# A minibinder for nitrogen regulatory protein P-II

The target is P-II from an Acetobacteraceae bacterium: MKLLTTIFQAHQLDSVRTALIETGFSAMTVTSVRGAGVHKGTTATYRGAIYKDEFSDCIQIDLAIEAAQVEKAIEVIRTVISSEEDGVLWVRPLERFIHFHKR

The starting binder, 74 residues long, is: SGRRQSAEEIRRWALDQAREKARQGVKYKAFEAAMLVLLKELAEENGLTDEQRERIFREVMAEFERVKREVEAQ

The two are predicted to dock like this:
């Protein structure tokens, strides 16, 4: 099992989530996050000082998936997220995965 | 069963998906990404050529857009 994490701009949530569900990735955790470095910061001037916006509204999705499904999930996410917009994705091994369900 | 699906069977299934998802209000980017991946899988499993897969994809996306416009006009 692998943990796939992706962070992208909040306005893309509906399309990313829907595409993941339609391709078989229905079990996910969705978290609202404030991202720094996912967007390039905006520079503004106030009272002659320069400062930049350090945060943007982002969504984090976590998927616990089989190793064989990782490339499929990456392709789905990459296809929805335009190459012209910032987004990140990383994959980590899961030491243990336990699904609680009734018998 | 264990029988391979023909290009025409896959095409019919994909067109039905386009109509259903367009009527459900699925966004273009979401349907496009899902269909691209699913058609790649089906093509590999059933021996479709890249040309057949690409032709089906173009036709399916055109049908999705057509139905979506039809729904929006109602």
């Amino acid at each position: 099992m692998k943990l796939l994490t992706t962070i992208f701009q909040a306005h893309q949530l509906d399309s990313v989530r829907t595409a993941l569900i339609e391709t078989g990735f229905s079990a996910m955790t969705v978290t609202s996050v404030r991202g720094a470095g996912v967007h390039k910061g905006t520079t503004a001037t106030y009272r002659g000082a320069i400062y930049k916006d350090e945060f943007s509204d982002c969504i984090q999705i976590d998927l616990a998936i089989e190793a064989a499904q990782v490339e499929k999930a990456i392709e789905v996410i990459r296809t929805v997220i335009s190459s012209e917009e910032d987004g990140v994705l990383w994959v980590r091994p899961l030491e243990r995965f336990i699904h609680f369900h009734k018998r | 069963s264990g029988r391979r699906q023909s290009a025409e069977e896959i095409r019919r299934w994909a067109l039905d998906q386009a109509r259903e998802k367009a009527r459900q209000g699925v966004k273009y980017k979401a349907f496009e990404a899902a269909m691209l991946v699913l058609l790649k899988e089906l093509a590999e499993e059933n021996g479709l050529t890249d040309e057949q897969r690409e032709r089906i994809f173009r036709e399916v996306m055109a049908e999705f857009e057509r139905v979506k416009r039809e729904v929006e006009a109602q």

The site spans two helical stretches of the target, one carrying Ser15, Thr18, Ala19, Glu22 and Thr23, the other Lys72, Glu75, Val76, Thr79 and Val80, with Ser82 in the following loop. The binder meets it mainly through its second helix. All structures and binding effects here come from computation, not experiment. Each round makes swaps in the template, the best binder so far, and is compared with it.

1. With K29G+L36M, predicted affinity falls. In the binder's second helix, Lys29 grazes the target's Ser15, Val80 and Ser82, while Leu36 brushes Thr79. The variant cannot be placed reliably on the target. Glycine may loosen the helix, but the swaps cannot be judged separately.

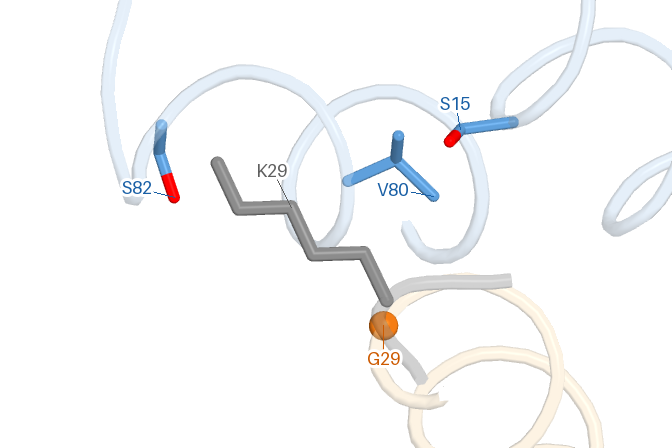
K29G near Ser15, Val80 and Ser82, with the old side chain gray, the new residue orange and the target's residues blue. Throughout, dashed lines are the polar contacts of just the one model drawn; only those that persist from model to model count as bonds in the text.

2. The predicted change in binding for K21R+V37Y is a decrease. Lys21, on the binder's first helix, forms a salt bridge with the target's Glu22, and Val37 nestles among the target's Thr23, Lys72, Glu75 and Val76. No dependable binding geometry emerges. Arginine keeps the charge, so I suspect the tyrosine is too bulky for valine's space.

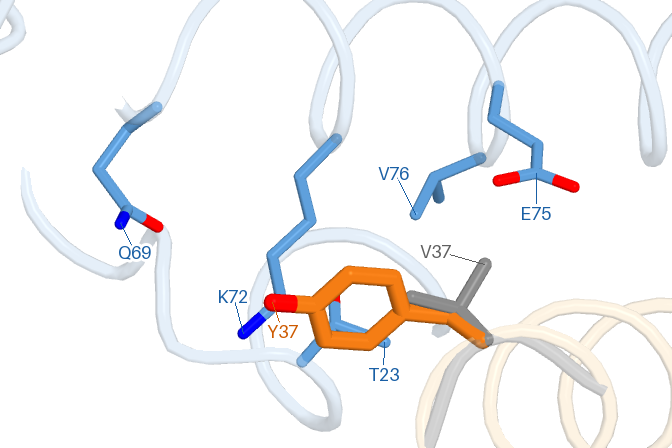
V37Y overlaid on the earlier pose, with Thr23, Gln69, Lys72, Glu75 and Val76.

3. Next comes A34T+L38A, which diminishes modelled binding. The binder's Ala34 only just reaches the target's Ala19, Glu22 and Thr23, and Leu38 rests against Thr23. The variant's placement is uncertain. Shortening the leucine could remove useful nonpolar contact, and threonine's hydroxyl could be costly to bury.

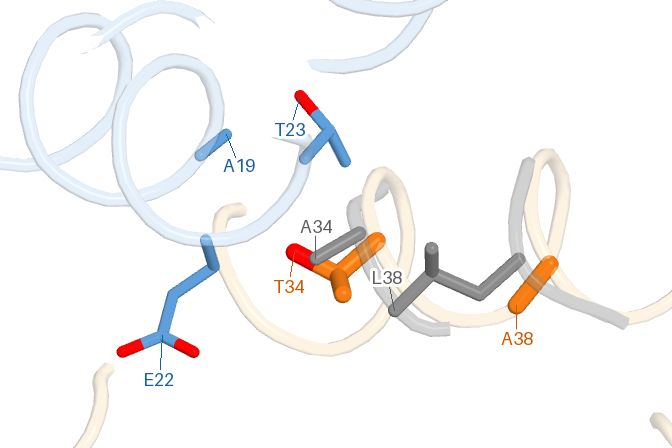
A34T+L38A beside Ala19, Glu22 and Thr23.

4. The affinity predicted for A33S+E41D trails the template's. The binder's Ala33 lies against the target's Thr79, and Glu41 pairs with Lys72. Modest as the swaps are, no trustworthy complex results. Aspartate may be too short for the salt bridge, or serine too polar for that contact.

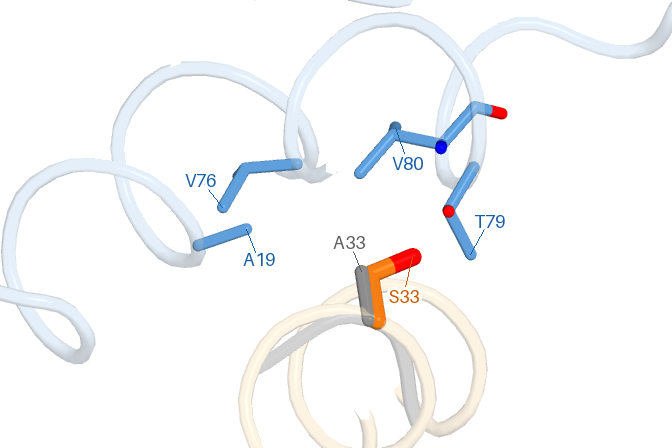
A33S overlaid on the earlier pose, with Ala19, Val76, Thr79 and Val80.

5. With K21Y+K29E, computed affinity drops. The binder gives up the positive charge that pairs with the target's Glu22 and reverses the one near Ser15, Val80 and Ser82. The model finds no convincing arrangement. Losing the salt bridge is a plausible cause, though the glutamate may contribute.

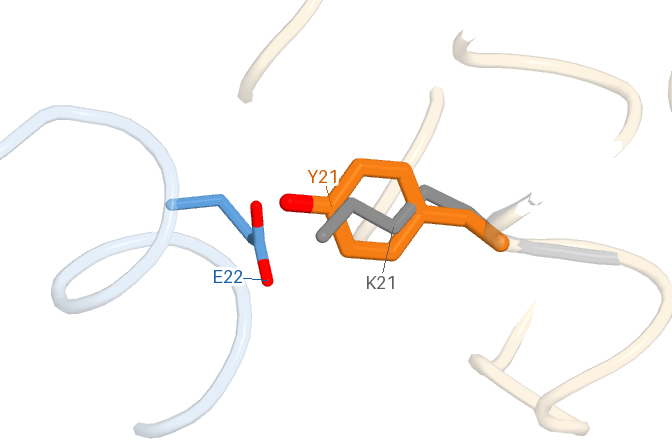
K21Y overlaid on the earlier pose, beside Glu22.

6. For A34V, the predicted change in binding is an increase. Where alanine hardly reaches the target's Ala19, Glu22 and Thr23, valine sits firmly against them, apparently filling a gap with nonpolar surface. The binder's Glu32 also gains contact with Thr79, and Ala33 with Val76, while Lys21 keeps its salt bridge to Glu22 but no longer lies against it. This variant becomes the template.

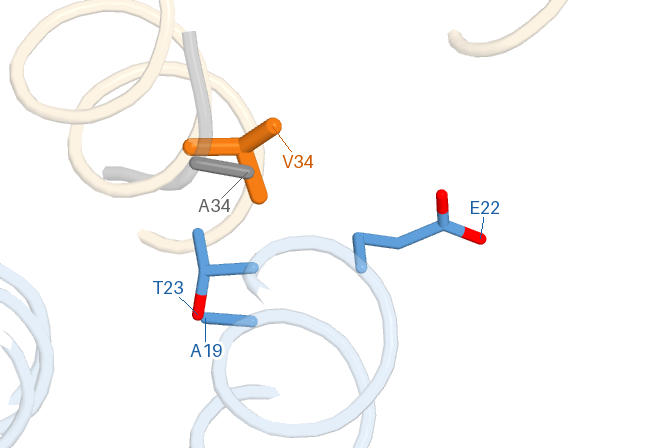
A34V beside Ala19, Glu22 and Thr23.

7. Here we have V26Q+A30V, and modelled binding is enhanced. In the binder's loop, Val26 skims the target's Thr18, whereas Gln26 hydrogen-bonds to Glu22. On the second helix, Ala30 leans on the target's Ser15, and Val30 extends that contact to Thr18 and Ala19. Either the new polar bond or the fuller packing could account for the gain. Both swaps are carried forward.

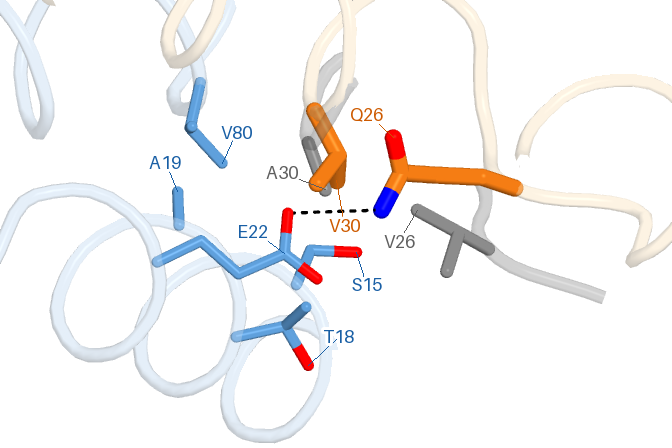
V26Q+A30V with Ser15, Thr18, Ala19, Glu22 and Val80.

8. The affinity predicted for K29Y+A33V falls far below the template's. The binder's Lys29 lightly contacts the target's Thr79 and Val80, and Ala33 is already snug against Val76 and Thr79. The variant has no well-defined position on the target. Position 33 may lack room for a branched side chain, though the tyrosine could also be responsible.

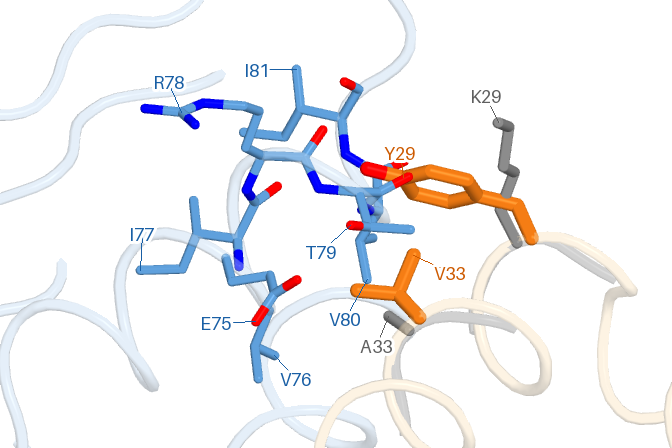
K29Y+A33V overlaid on the earlier pose, with the target's Glu75 through Ile81.

9. With A33R+L36M, predicted affinity drops steeply. A long, charged side chain replaces the binder's alanine against the target's Val76 and Thr79, and methionine replaces the leucine now lying on Glu75. Again the complex cannot be modelled with confidence. Crowding at 33 would fit, but L36M was also in round 1 and cannot be cleared.

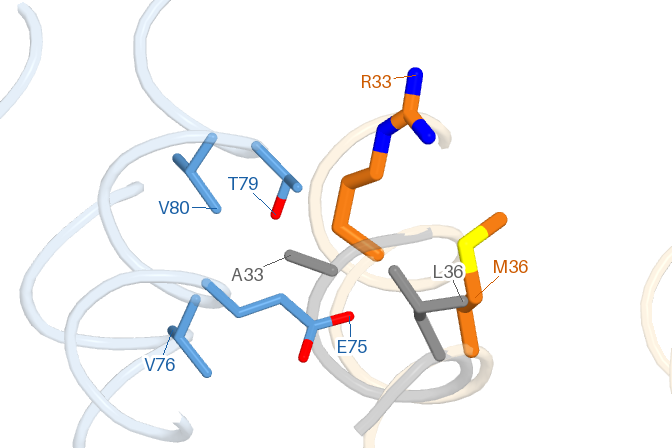
A33R+L36M with Glu75, Val76, Thr79 and Val80.

10. The computed change in binding for K29R+Q52E is an increase. The binder's Arg29 keeps lysine's glancing contact with the target's Thr79 and Val80 and now brushes Ser82. Position 52, on the third helix, has no lasting target contact as either residue. These small differences do not really explain the gain. Both swaps enter the template.

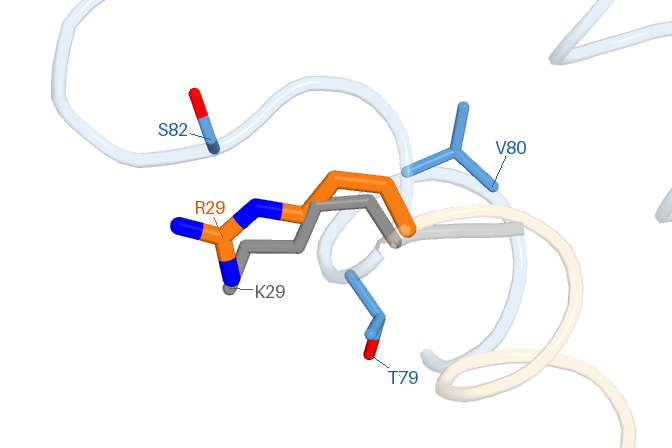
K29R near Thr79, Val80 and Ser82.

11. Next is A7E, which leaves modelled binding essentially unaffected. On the binder's first helix, neither alanine nor glutamate holds a contact with the target, so the added charge presumably has little to act on. The template keeps Ala7.

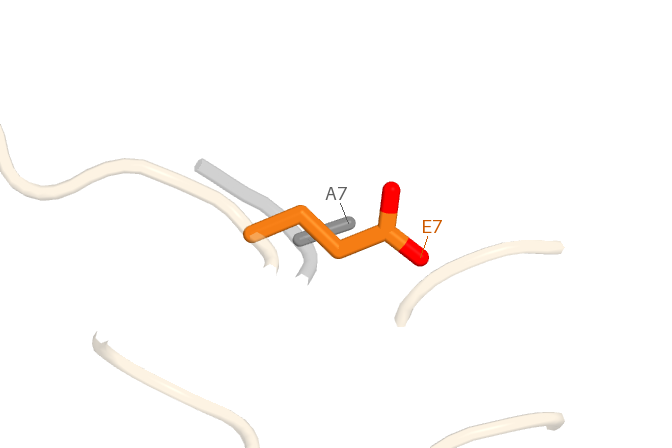
A7E, with no target residue near enough to show.

12. The affinity predicted for Q5L+E32L exceeds the template's. Position 5, near the binder's N-terminus, makes no persistent target contact before or after. Leu32 lies on the target's Thr79 as the glutamate did, but may better suit the threonine's methyl group. The binder's Arg29 gains a hydrogen bond to the backbone of Thr79, while Leu36 loses its contact with Glu75. Both swaps are kept, their separate contributions unknown.

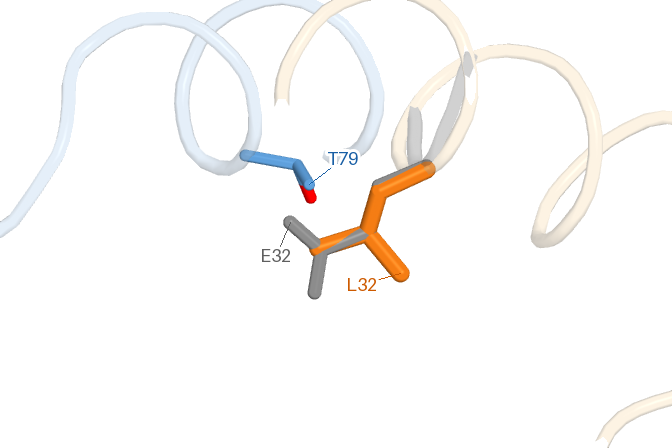
E32L beside Thr79.

13. With R29K+V30D, computed affinity falls sharply. The swaps remove the binder arginine that bonds to the target's Thr79 backbone and rests on Ser82, and the valine covering Ser15, Thr18 and Ala19. No reliable complex is found. Earlier templates managed with Lys29, so I lean toward the cost of burying a carboxylate at 30.

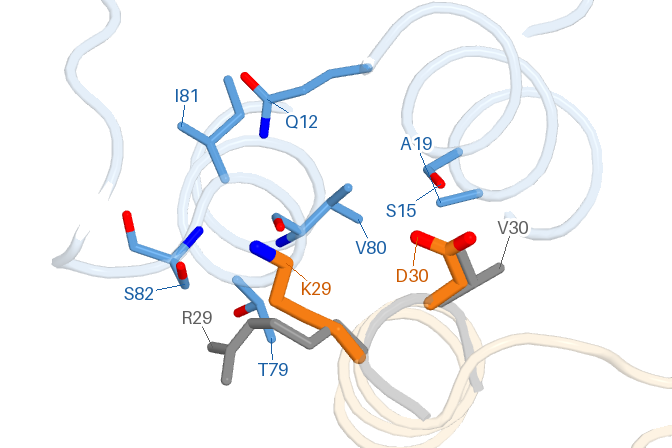
R29K+V30D overlaid on the earlier pose, with Gln12, Ser15, Ala19 and Thr79 through Ser82.

14. For K21R+V34I, predicted binding shows about no change. The binder's Arg21 preserves the salt bridge with the target's Glu22, which supports the suspicion about tyrosine in round 2. Ile34 holds Ala19 and Glu22 but loses Thr23. The binder also loses the Gln26 hydrogen bond to Glu22, Val30's contact with Ala19 and Val37's with Glu75. The contacts do not explain why this costs so little. The template stands.

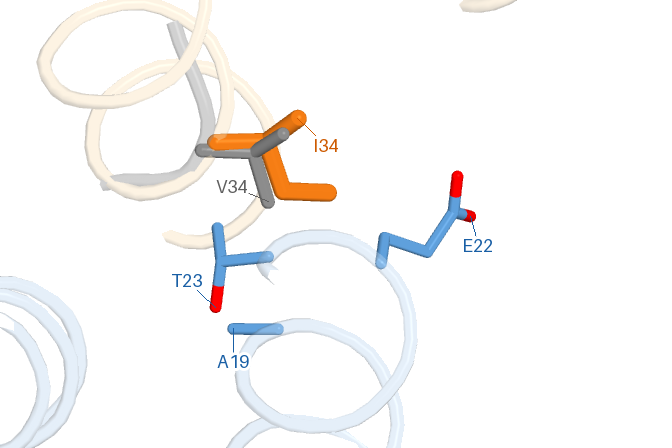
V34I beside Ala19, Glu22 and Thr23.

15. Here the swaps are K27E+V30K, and modelled binding is greatly diminished. Binder loop position 27 grazes the target's Ser15 as either residue. Lys30 gives up Ser15, lies along Thr18 and Ala19, hydrogen-bonds to Thr18 and forms a salt bridge with Glu22, while the binder's Leu36 regains Glu75. However, Lys21 and Gln26 both lose their bonds to Glu22. The new lysine seems to displace existing partners, though the charge reversal at 27 may matter too.

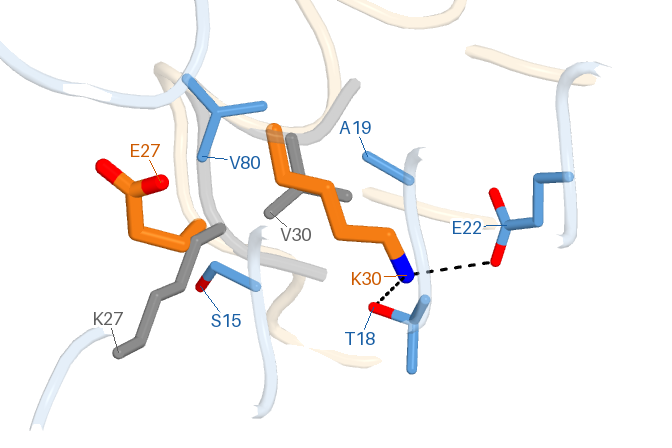
K27E+V30K with Ser15, Thr18, Ala19, Glu22 and Val80.

16. The affinity predicted for V30S trails the template's. The binder's Ser30 stays against the target's Ser15 and hydrogen-bonds to its backbone, but lacks valine's contact with Thr18 and Ala19. This lone swap suggests that nonpolar coverage is worth more here than a hydrogen bond, consistent with the aspartate and lysine variants.

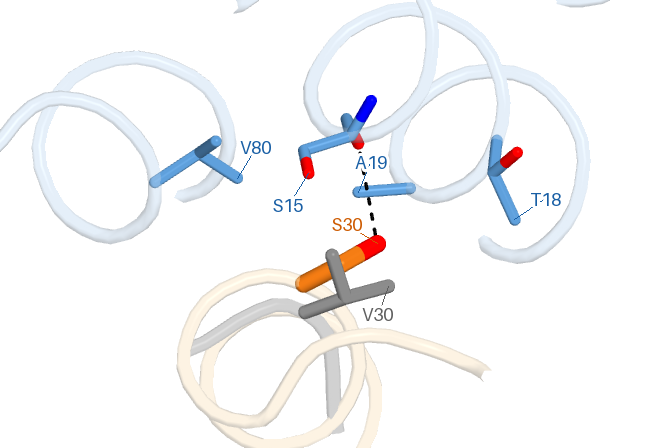
V30S with Ser15, Thr18, Ala19 and Val80.

17. With K21Y+K27V, predicted affinity plunges. Tyrosine cannot reproduce the binder's salt bridge to the target's Glu22, and valine replaces a lysine that only skims Ser15. The variant has no credible placement. As in round 5, losing the charge at 21 is a likely cause, but both variants that replace Lys27 also fare badly.

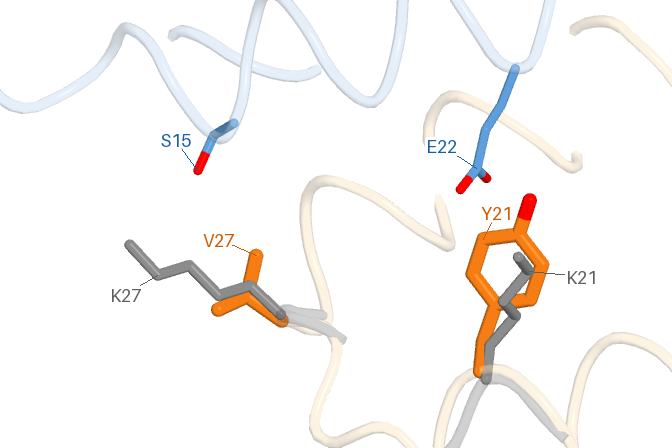
K21Y+K27V overlaid on the earlier pose, with Ser15 and Glu22.

The best design is the template from round 12, carrying Q5L+V26Q+K29R+A30V+E32L+A34V+Q52E. Its interface is modelled with confidence, and it is predicted to bind far better than the starting design.

Its sequence is: SGRRLSAEEIRRWALDQAREKARQGQKYRVFLAVMLVLLKELAEENGLTDEERERIFREVMAEFERVKREVEAQ

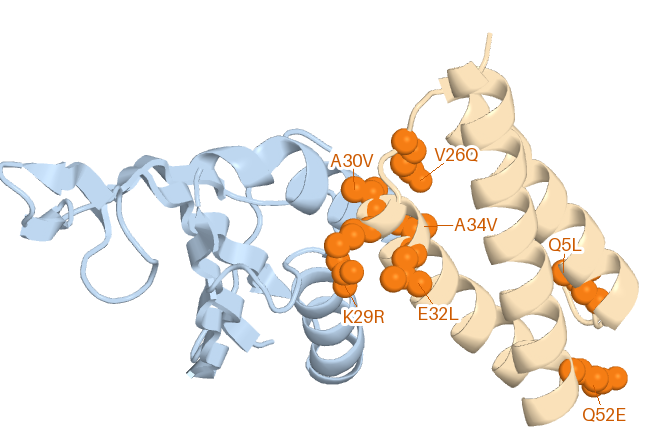
The final complex, with the target pale blue, the binder pale orange and the side chains changed from the start as orange spheres.

What the predictions favor against this target is a binder helix with compact nonpolar side chains, bordered by polar anchors. The clearest evidence is for valine at binder position 30, over the target's Ser15, Thr18 and Ala19, and at 34, over Ala19, Glu22 and Thr23, where isoleucine appears tolerated. Binder Leu32 and Ala33 cover Thr79, Val37 sits between the target's helices, and Leu38 rests on Thr23.

Around this core, the favored binder offers the target's Glu22 a positive charge from position 21 and a glutamine from 26. Its Arg29 reaches the Thr79 backbone, and its Glu41 pairs with Lys72.

The predictions argue against polar or charged residues at binder position 30, even when they add bonds. More tentatively, because these swaps came in pairs, they disfavor replacing Ala33 or Lys27, adding bulk at 37, putting methionine at 36, shortening 38 or 41, and removing the positive charge at 21 or 29.